Designing a minibinder against a 2'-5' RNA ligase

The target is a 2'-5' RNA ligase from Xanthomonadaceae, or possibly one domain of it.

Target sequence: MTTPWPGFSDAHTLVLPLHDAPPGAPLDIDGRRFAPKDELHVTLIGSALGRELHAALGNRREAAVRPAFEALDWSPVRTGVGAVIEKRGRRDDGGAGLVASMIEFVDLPALAFFSRWLGGLLGRQLPVPPPHVTLYTHGCAKGIGIPTEAKLRAWRRGEIDLRALLPG

The starting design, a helical binder of 85 residues: MRRPRRQLMQRLKKLLQRMKFMMEAFREIQRHFRRRARRPDDDDDDRRERRRLRRKQRQLERIYRARMKKYQREAREIRRELRRL

Co-folded model of the target and the binder:
Amino acid sequence: MTTPWPGFSDAHTLVLPLHDAPPGAPLDIDGRRFAPKDELHVTLIGSALGRELHAALGNRREAAVRPAFEALDWSPVRTGVGAVIEKRGRRDDGGAGLVASMIEFVDLPALAFFSRWLGGLLGRQLPVPPPHVTLYTHGCAKGIGIPTEAKLRAWRRGEIDLRALLPG
Amino acid sequence: MRRPRRQLMQRLKKLLQRMKFMMEAFREIQRHFRRRARRPDDDDDDRRERRRLRRKQRQLERIYRARMKKYQREAREIRRELRRL
């Protein structure tokens, strides 16, 4: 079983699409309206790392990264456990303030192997981003990138049992 | 203009770190491949997937070897420059 190569986006991201149905309706949580995502994915390479790889490798970035992607088993397992994360940031309305996302944690062991390969390409140890899928956003439709466990801990605002909150 | 010894030593250290991280990454991926390749297969789909996996392993190994060879050549040149100081 092979996962198709997703390709780098114009923002230098690499994402693993999920085929699950996205949530259908907004949620109101603690007085905030959370908009559902219209597609689900797990970010494998965030924009900052993607730009770093582009700066280091130029037009050879795909040739260096794609074979490692294609060699690994990308079988994400959604855990049913989530969190609300929030940080200060630029809101879509242009003002400064809190932005938030509701995320679900994903078991995806391939991401650790993949991150180590990328570190080898860059000549440094890379943190493994915590694998997750964004289900809902508030204030910023793009969501919140989570490059490290430390950032996750800093932004996390509690645990959510998604089976109790969401029907499907 | 003459490069200082300290800059050459720093370049060599960084290059050796790249070699170390690349080797560690390749070894971990190879262990993963070996576990999957040893699993029993009962039908044609399993055998076809096993062959596909081995082709990807060989492709990754070629990329790894090419990068390590490049790093080794760069390290030899830096060491040669250091000996001339």
């Amino acid at each position: 079983m092979t996962t198709p190569w997703p390709g780098f986006s114009d923002a230098h991201t690499l994402v693993l699409p999920l085929h699950d149905a996205p949530p259908g309706a907004p949620l109101d949580i603690d007085g905030r309206r959370f908009a559902p995502k219209d597609e689900l994915h797990v970010t494998l390479i965030g924009s900052a790392l993607g730009r770093e790889l582009h700066a280091a490798l130029g037009n050879r970035r795909e040739a260096a990264v794609r074979p490692a992607f294609e060699a690994l088993d990308w079988s994400p397992v959604r855990t049913g456990v989530g969190a609300v994360i929030e940080k200060r940031g630029r809101r879509d309305d242009g003002g400064a303030g809190l932005v938030a996302s509701m995320i679900e944690f994903v078991d995806l062991p391939a991401l650790a192997f993949f991150s180590r390969w990328l570190g080898g390409l860059l000549g440094r140890q890379l943190p493994v981003p915590p694998p997750h899928v964004t289900l809902y956003t508030h204030g910023c439709a793009k969501g919140i990138g989570i490059p490290t466990e430390a950032k996750l801990r800093a932004w996390r605002r509690g645990e959510i049992d998604l089976r109790a909150l969401l029907p499907g | 203009m003459r490069r200082p010894r300290r800059q050459l030593m720093q370049r060599l250290k960084k290059l050796l770190q790249r070699m170390k991280f690349m080797m560690e990454a390749f070894r971990e991926i190879q262990r993963h491949f070996r576990r999957r390749a040893r699993r029993p297969d009962d039908d044609d789909d399993d055998r076809r997937e096993r062959r596909r996996l081995r082709r990807k392993q060989r492709q990754l190994e070629r990329i790894y070897r090419a990068r390590m060879k490049k790093y080794q050549r760069e390290a030899r040149e830096i060491r040669r420059e250091l000996r001339r100081l």

The site spans two helical stretches of the target, one including Pro67 to Ala71 and the other Phe113 to Leu122. Around them lie loop residues: Met1, Thr2, Leu72, Asp73 and Gly123 to Gln125. The binder meets this surface with two helices, the first carrying positions 18 to 36 and the second positions 49 to 67.

All structures and outcomes here are computed predictions, not experimental measurements. Every change is made in the binder, and each variant is compared with the working design, the best one up to that point.

Q: Should I expect histidine in place of Arg36, with tryptophan in place of Tyr64, to boost binding?

A: No, a decline is predicted. Arg36 rests against the target's Asp73, whereas the shorter histidine finds no lasting partner. Either ring at position 64 only grazes the target's Trp117, and the binder's Met22 loses touch with Trp117 and Leu121. The changes are not tested separately, and neither is kept.

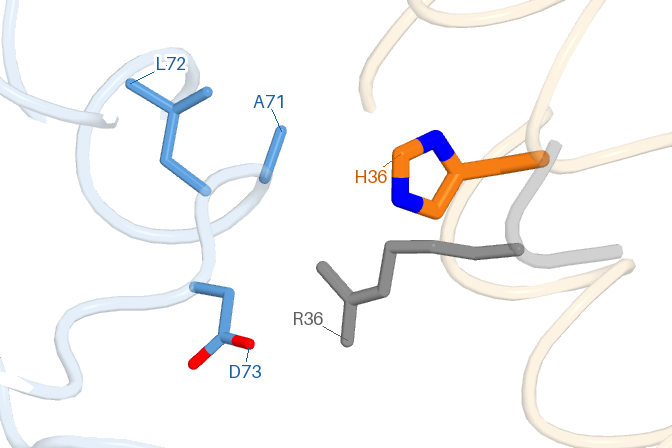
Histidine in place of Arg36 near the target's Ala71, Leu72 and Asp73, with the old side chain gray, the new one orange and target residues blue. These views use one predicted model apiece and draw its polar contacts as dashes; only those that persist from model to model count as bonds in the text.

Q: Is the binder predicted to be worse with leucine in place of Met22, tyrosine in place of Phe26 and leucine in place of Arg67?

A: No, it is predicted to bind far better. On the first helix, Leu22 keeps methionine's contacts with the target's Trp117, Gly120 and Leu121, and Tyr26 settles against Trp117, which phenylalanine only brushes. On the second, Leu67 touches Leu121 more lightly than arginine does. Snugger packing around Trp117 may explain the gain, though no single change can be credited. All three enter the working design.

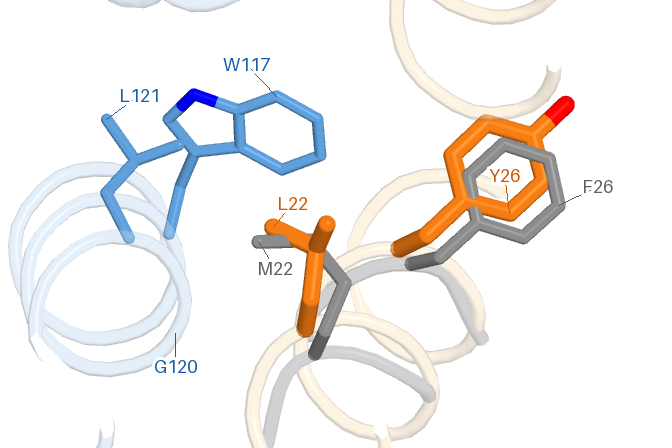
Leucine in place of Met22 and tyrosine in place of Phe26, beside the target's Trp117, Gly120 and Leu121.

Q: Does glutamine in place of Arg18, with asparagine in place of His32, disrupt association with the target?

A: No, association is predicted to improve. Gln18 retains arginine's hydrogen bond to the backbone of the target's Leu121 and its contact with Gly123. Asn32 lies against the target's Phe113, as histidine does. Such similar contacts leave the gain unexplained. Both changes are carried forward.

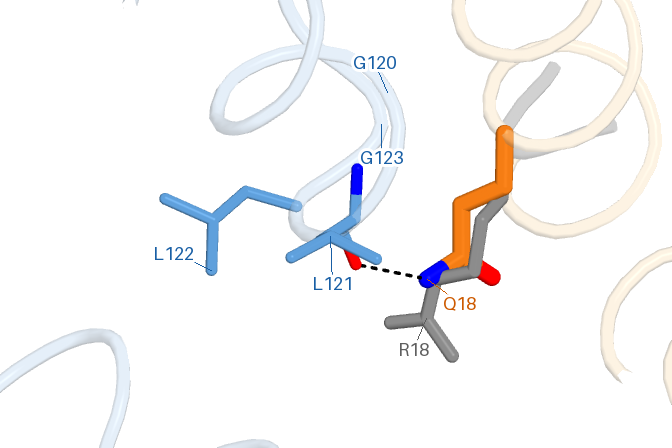
Glutamine in place of Arg18, beside the target's Gly120 to Gly123.

Q: True or false: with threonine in place of Arg52, glutamate in place of Gln59 and proline in place of Ile63, predicted binding falls below that of the working design.

A: True, it is predicted to bind far less well. Thr52 lacks arginine's hydrogen bond to the target's Thr2, Glu59 gives up light contacts with the target's Pro67 and Glu70, and the binder's Lys56 loses its salt bridge to Glu70. Pro63 still meets Pro67, but proline lacks a backbone NH and may distort the second helix. The variant is dropped.

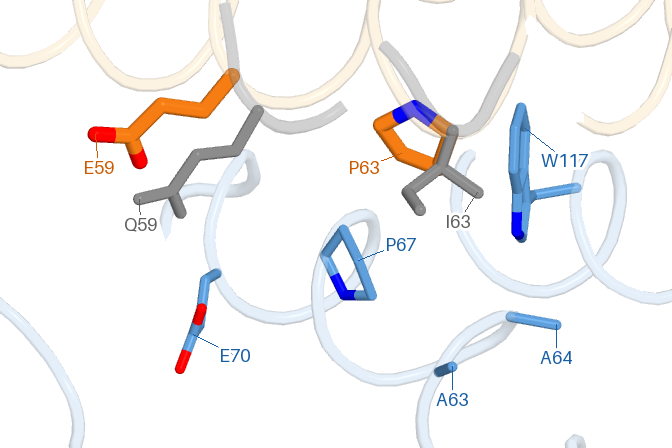
Proline in place of Ile63 and glutamate in place of Gln59, near the target's Pro67, Glu70 and Trp117.

Q: What is the net effect on binding of histidine in place of Gln17, threonine in place of Phe21 and phenylalanine in place of Arg36?

A: A large net loss is predicted. Phe21 covers the target's loop from Gly123 to Gln125, while threonine offers only a hydrogen bond to Gln125. His17 moves from Gly123 to Gln125, Phe36 does not engage Asp73, and the binder's Gln18 and Arg52 lose their hydrogen bonds. Removing the ring from the loop is one plausible cause. None of these changes is kept.

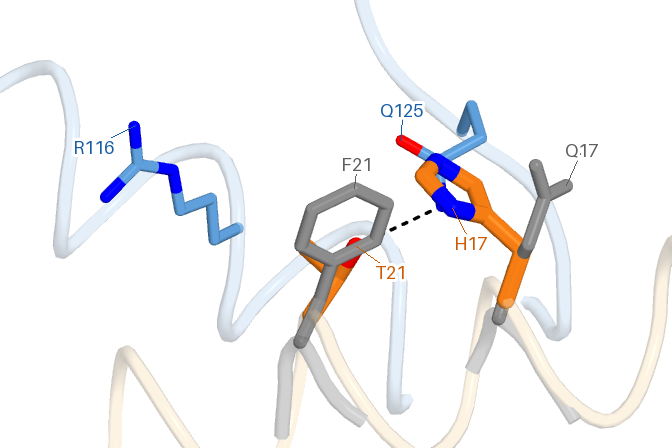
Threonine in place of Phe21 and histidine in place of Gln17, near the target's Arg116 and Gln125, with the old binder laid onto the new pose.

Q: Should I expect arginine in place of Glu28, arginine in place of Lys56 and phenylalanine in place of Ile63 to boost binding?

A: No, expect about the same predicted binding, in a different pose. The salt bridges from Glu28 to the target's Arg116 and from Lys56 to its Glu70 disappear. Arg28 instead hydrogen-bonds to the target's Leu121 backbone, and Arg56 sits near the like-charged Arg116. Phe63 leaves the target's Pro67 for Ala68, Ala71, Phe113 and Trp117, and this nonpolar packing may offset the losses. The working design stands.

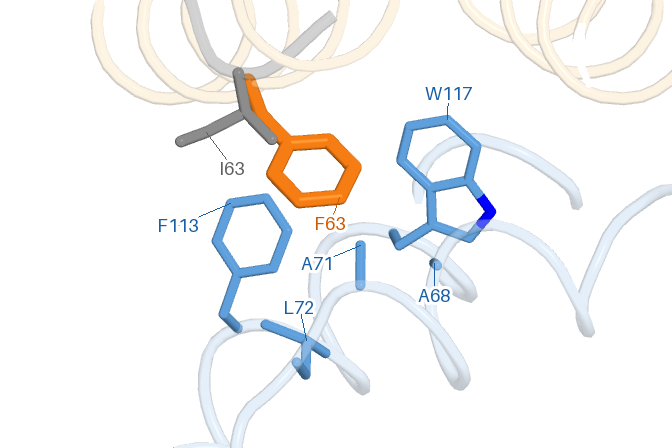
Phenylalanine in place of Ile63, among the target's Ala68, Ala71, Phe113 and Trp117, with the old binder laid onto the new pose.

Q: Is the binder predicted to be worse with methionine in place of Leu22?

A: Yes, it is predicted to bind far worse. Methionine still touches the target's Trp117 and Gly120, but the pose shifts. The binder's Gln18 trades its hydrogen bond to the target's Leu121 for one to Gln125, and both Gln18 and Phe21 leave Gly123. This lone reversal shows that leucine matters in the model, perhaps because its branched, less flexible side chain seats the helix more precisely. Leu22 stays.

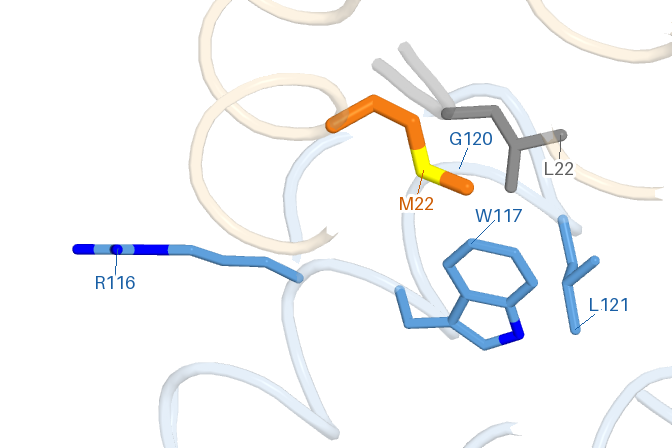
Methionine in place of Leu22, beside the target's Arg116, Trp117, Gly120 and Leu121.

Q: Does isoleucine in place of Gln18, with serine in place of Ala25, disrupt association?

A: No, predicted association is about the same. Ile18 cannot hydrogen-bond to the target's Leu121, but it lies against Gly123 and Arg124. Ser25 keeps alanine's contacts with the target's Arg116 and Trp117 and adds a hydrogen bond to the Phe113 backbone. The pose shifts, and gains and losses seem to cancel. Neither change is adopted.

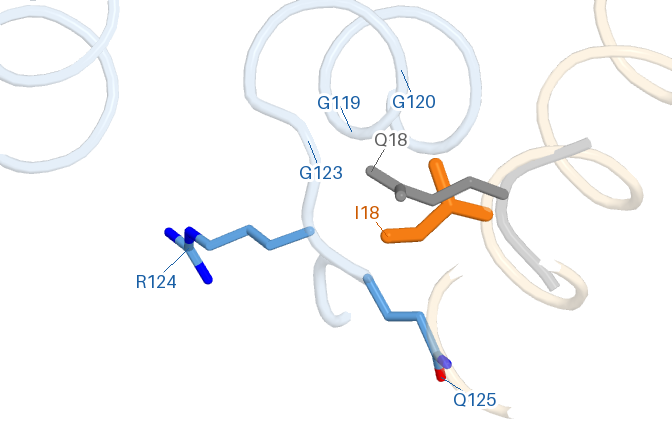
Isoleucine in place of Gln18, near the target's Gly123, Arg124 and Gln125, with the old binder laid onto the new pose.

Q: True or false: with isoleucine in place of Lys14, leucine in place of Tyr26 and glycine in place of Arg52, predicted binding falls below that of the working design.

A: True, it is predicted to bind far less well, and no reliable pose emerges. In the working design, Lys14 hydrogen-bonds to the backbone of the target's Leu122, Tyr26 leans on Trp117 and Arg52 holds Thr2. The replacements remove two hydrogen-bonding side chains and a ring, and glycine also tends to loosen helices. Any of these could contribute, and all are discarded.

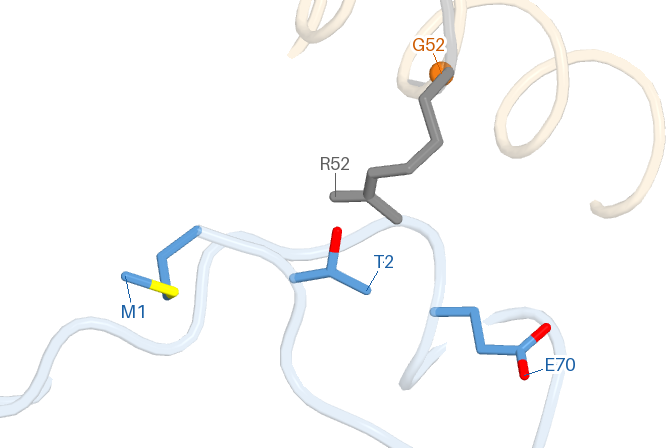
Glycine in place of Arg52, near the target's Met1, Thr2 and Glu70, with the variant laid onto the earlier pose.

Q: What is the net effect on binding of alanine in place of Ile29, with leucine in place of Arg35?

A: A large net loss is predicted, with no dependable placement on the target. Ile29 spans the target's Leu72 and Trp117, and alanine is probably too short to fill that nonpolar space. Arg35 has no lasting target contact, making position 29 the likelier cause, though this is unproven. The working design is unchanged.

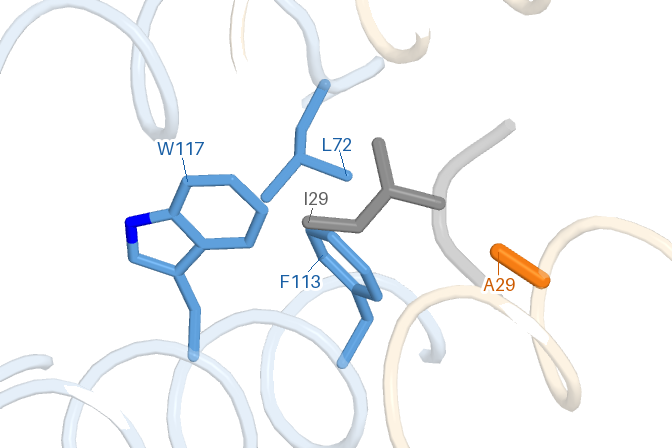
Alanine in place of Ile29, near the target's Leu72, Phe113 and Trp117.

Q: Should I expect glutamine in place of Arg36 to boost binding?

A: No, a decline is predicted. Glutamine loses the contact with the target's Asp73, and the pose shifts, drawing the binder's Phe21 off Gly123 and Arg124. Histidine and phenylalanine also miss Asp73, which suggests that this acidic edge suits a long, positive side chain. Arg36 stays.

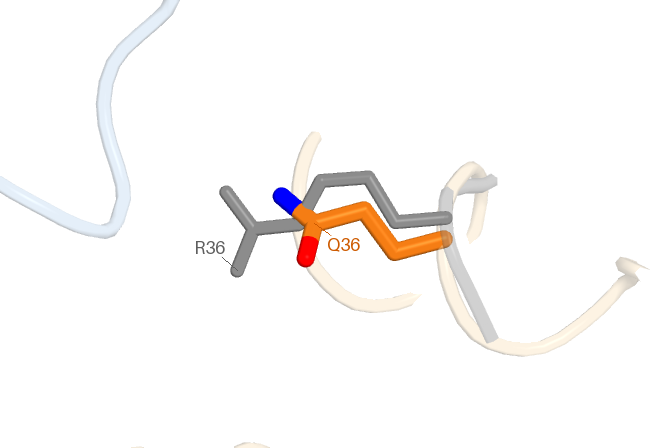
Glutamine in place of Arg36, with the old binder laid onto the new pose and no target residue close enough to draw.

Q: Is the binder predicted to be worse with tryptophan in place of Leu22 and tyrosine in place of Glu28?

A: Yes, it is predicted to bind far worse, and its position becomes uncertain. Leu22 fits against the target's Trp117 and Gly120, where a bulky double ring may lack room. Tyrosine also cannot reproduce the salt bridge from Glu28 to the target's Arg116. The two effects cannot be separated, and both changes are dropped.

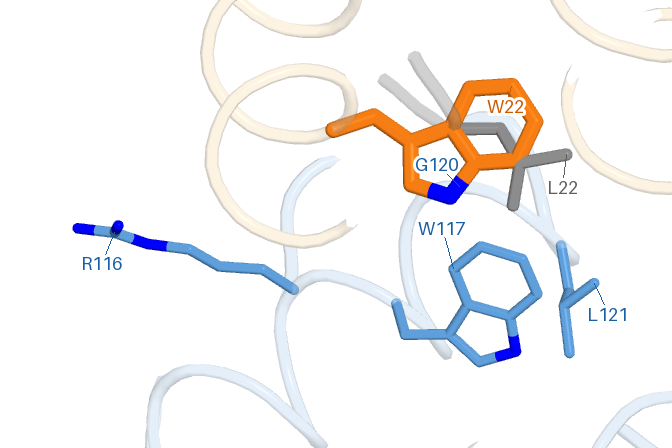
Tryptophan in place of Leu22, beside the target's Arg116, Trp117, Gly120 and Leu121.

Q: Does glutamate in place of Arg52 disrupt association?

A: Yes, association is predicted to weaken. Arginine touches and hydrogen-bonds to the target's Thr2, while the shorter, negative glutamate makes no stable contact. The pose shifts, and the binder's Gln18 loses its hydrogen bond to the target's Leu121. Arg52 is retained.

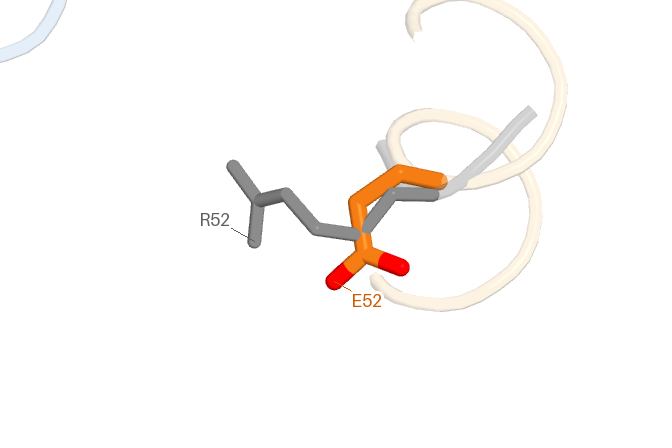
Glutamate in place of Arg52, with the old binder laid onto the new pose and no target residue close enough to draw.

Q: True or false: with glutamine in place of Ala25, isoleucine in place of Arg52 and isoleucine in place of Leu60, predicted binding falls below that of the working design.

A: True, it is predicted to bind far less well, without a trustworthy pose. Ala25 sits against the target's Arg116 and Trp117, where glutamine may be too large. Leu60 nestles among the target's Pro67, Ala68, Ala71 and Trp117, and isoleucine's different branching may fit poorly. Ile52 also cannot supply arginine's hydrogen bond to Thr2. No one cause stands out, and the variant is set aside.

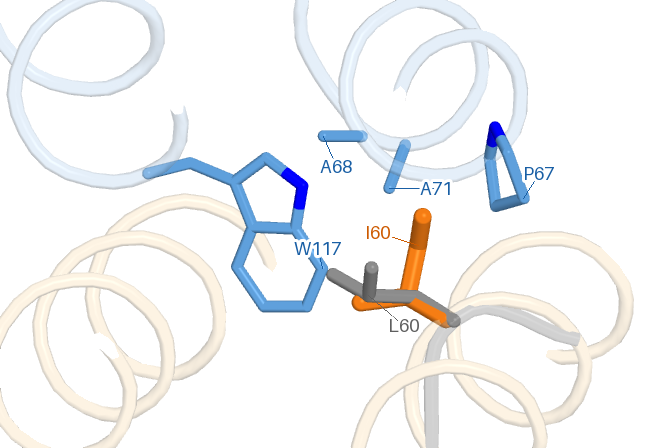
Isoleucine in place of Leu60, among the target's Pro67, Ala68, Ala71 and Trp117, with the variant laid onto the earlier pose.

Q: What is the net effect on binding of arginine in place of Ala25, with leucine in place of Ile63?

A: A large net loss is predicted, and the complex has no clear pose. Leucine is a modest change where Ile63 meets the target's Pro67, but Arg25 would bring bulk and positive charge beside the target's Arg116. With serine tolerated and both larger residues faring badly, position 25 appears short of space, though each comes with other changes. Neither change is kept.

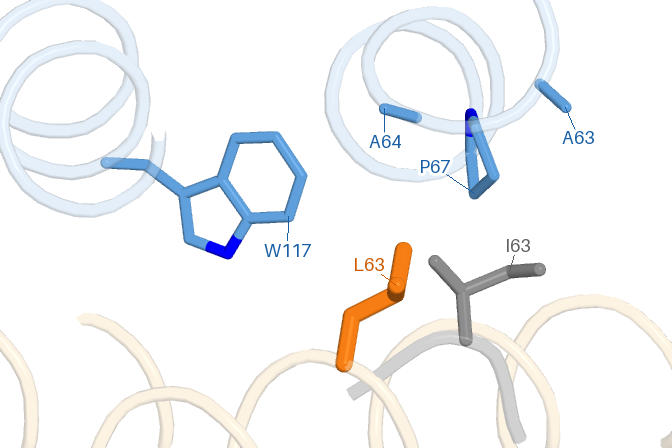
Leucine in place of Ile63, near the target's Ala63, Ala64, Pro67 and Trp117.

Q: Should I expect asparagine in place of Arg52 to boost binding?

A: No, a decline is predicted. Asparagine loses the contact with the target's Thr2, and the pose shifts, taking the binder's Phe21 off Gly123 and Arg124. Since this neutral residue suffers as glutamate does, the likely problem is losing arginine's reach or positive charge, more than adding a negative one. Arg52 stays.

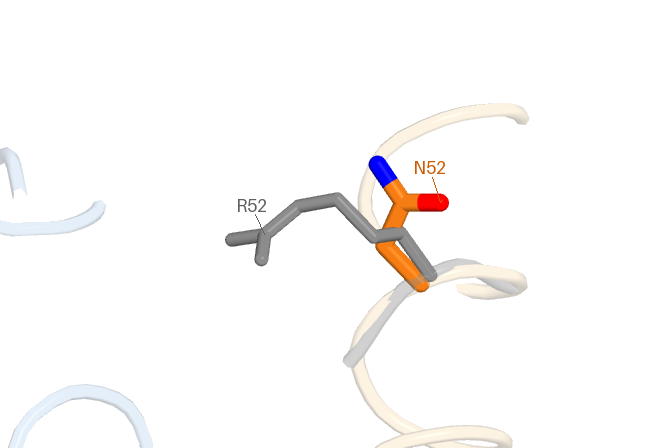
Asparagine in place of Arg52, with the old binder laid onto the new pose and no target residue close enough to draw.

Q: Is the binder predicted to be worse with tyrosine in place of Phe21?

A: No, it is predicted to bind better. Tyrosine covers the target's Gly123, Arg124 and Gln125 just as phenylalanine does, and the binder's Leu22 gains contact with the target's Leu121. No new hydrogen bond appears, so the hydroxyl may simply suit this polar loop or help the helix settle. Tyr21 joins the working design.

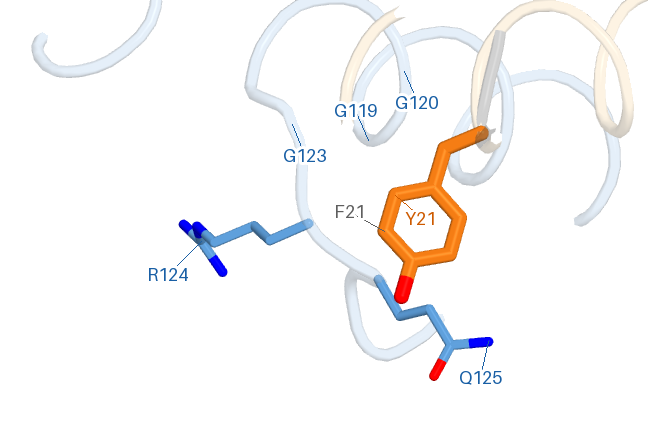
Tyrosine in place of Phe21, beside the target's Gly123, Arg124 and Gln125.

Q: Does glycine in place of Gln17, with methionine in place of Ile29, disrupt association?

A: Yes, association is predicted to weaken. Gly17 gives up glutamine's contact with the target's Gly123 and may loosen the helix. Met29 keeps isoleucine's contacts with the target's Leu72, Phe113 and Trp117 and adds Ala68. However, the binder's Leu22 slips off Leu121 and its Arg52 loses the hydrogen bond to Thr2. Either change could be responsible, and neither is kept.

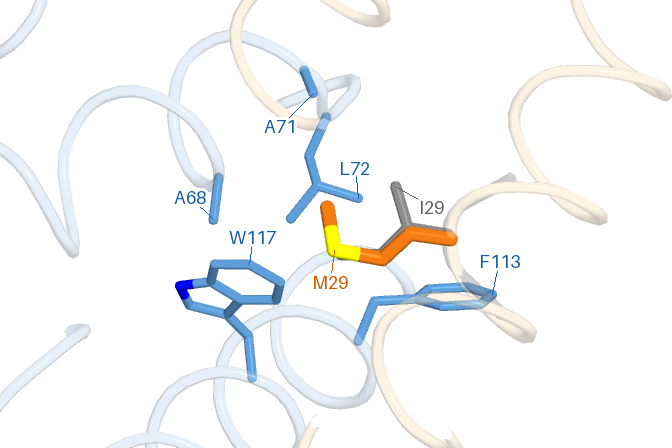
Methionine in place of Ile29, among the target's Ala68, Leu72, Phe113 and Trp117.

The best design overall carries Gln18, Tyr21, Leu22, Tyr26, Asn32 and Leu67. It is predicted to bind far better than the starting design, with a confidently modelled interface.

Final sequence: MRRPRRQLMQRLKKLLQQMKYLMEAYREIQRNFRRRARRPDDDDDDRRERRRLRRKQRQLERIYRALMKKYQREAREIRRELRRL

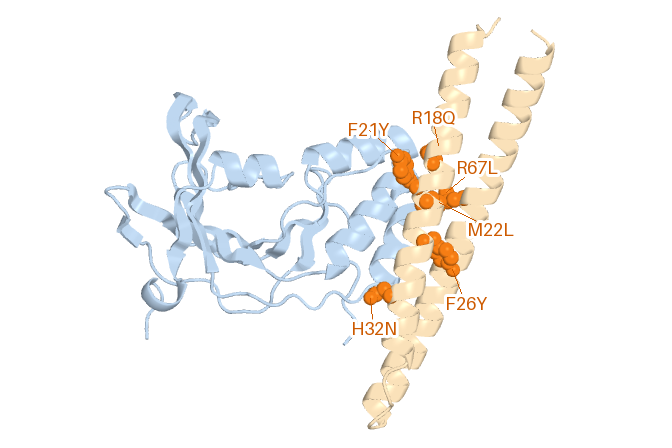
The final complex, with the target pale blue, the binder pale orange and the side chains that differ from the start as orange spheres.

The predictions favor a close-fitting, largely nonpolar core around the target's Trp117, formed by the binder's Leu22, Ala25, Tyr26, Ile29, Leu60 and Tyr64. Leucine clearly beats methionine at 22, while position 25 seems to need a small side chain and position 29 a sizeable nonpolar one. Over the target's Gly123 to Gln125 loop, they favor an aromatic ring at 21, with tyrosine ahead of phenylalanine. Nearby, the binder's Lys14 and Gln18 hydrogen-bond to the target's backbone, though the Gln18 bond appears replaceable.

At the edges, the predictions favor long, positive side chains: Arg36 by the target's Asp73, Arg52 by its Thr2 and, less certainly, Lys56 paired with its Glu70. They argue against shortening either arginine. On the weaker evidence of combined changes, they also argue against bulk at 22 or 25, small residues at 21 or 29, and proline or glycine within the contacting helices.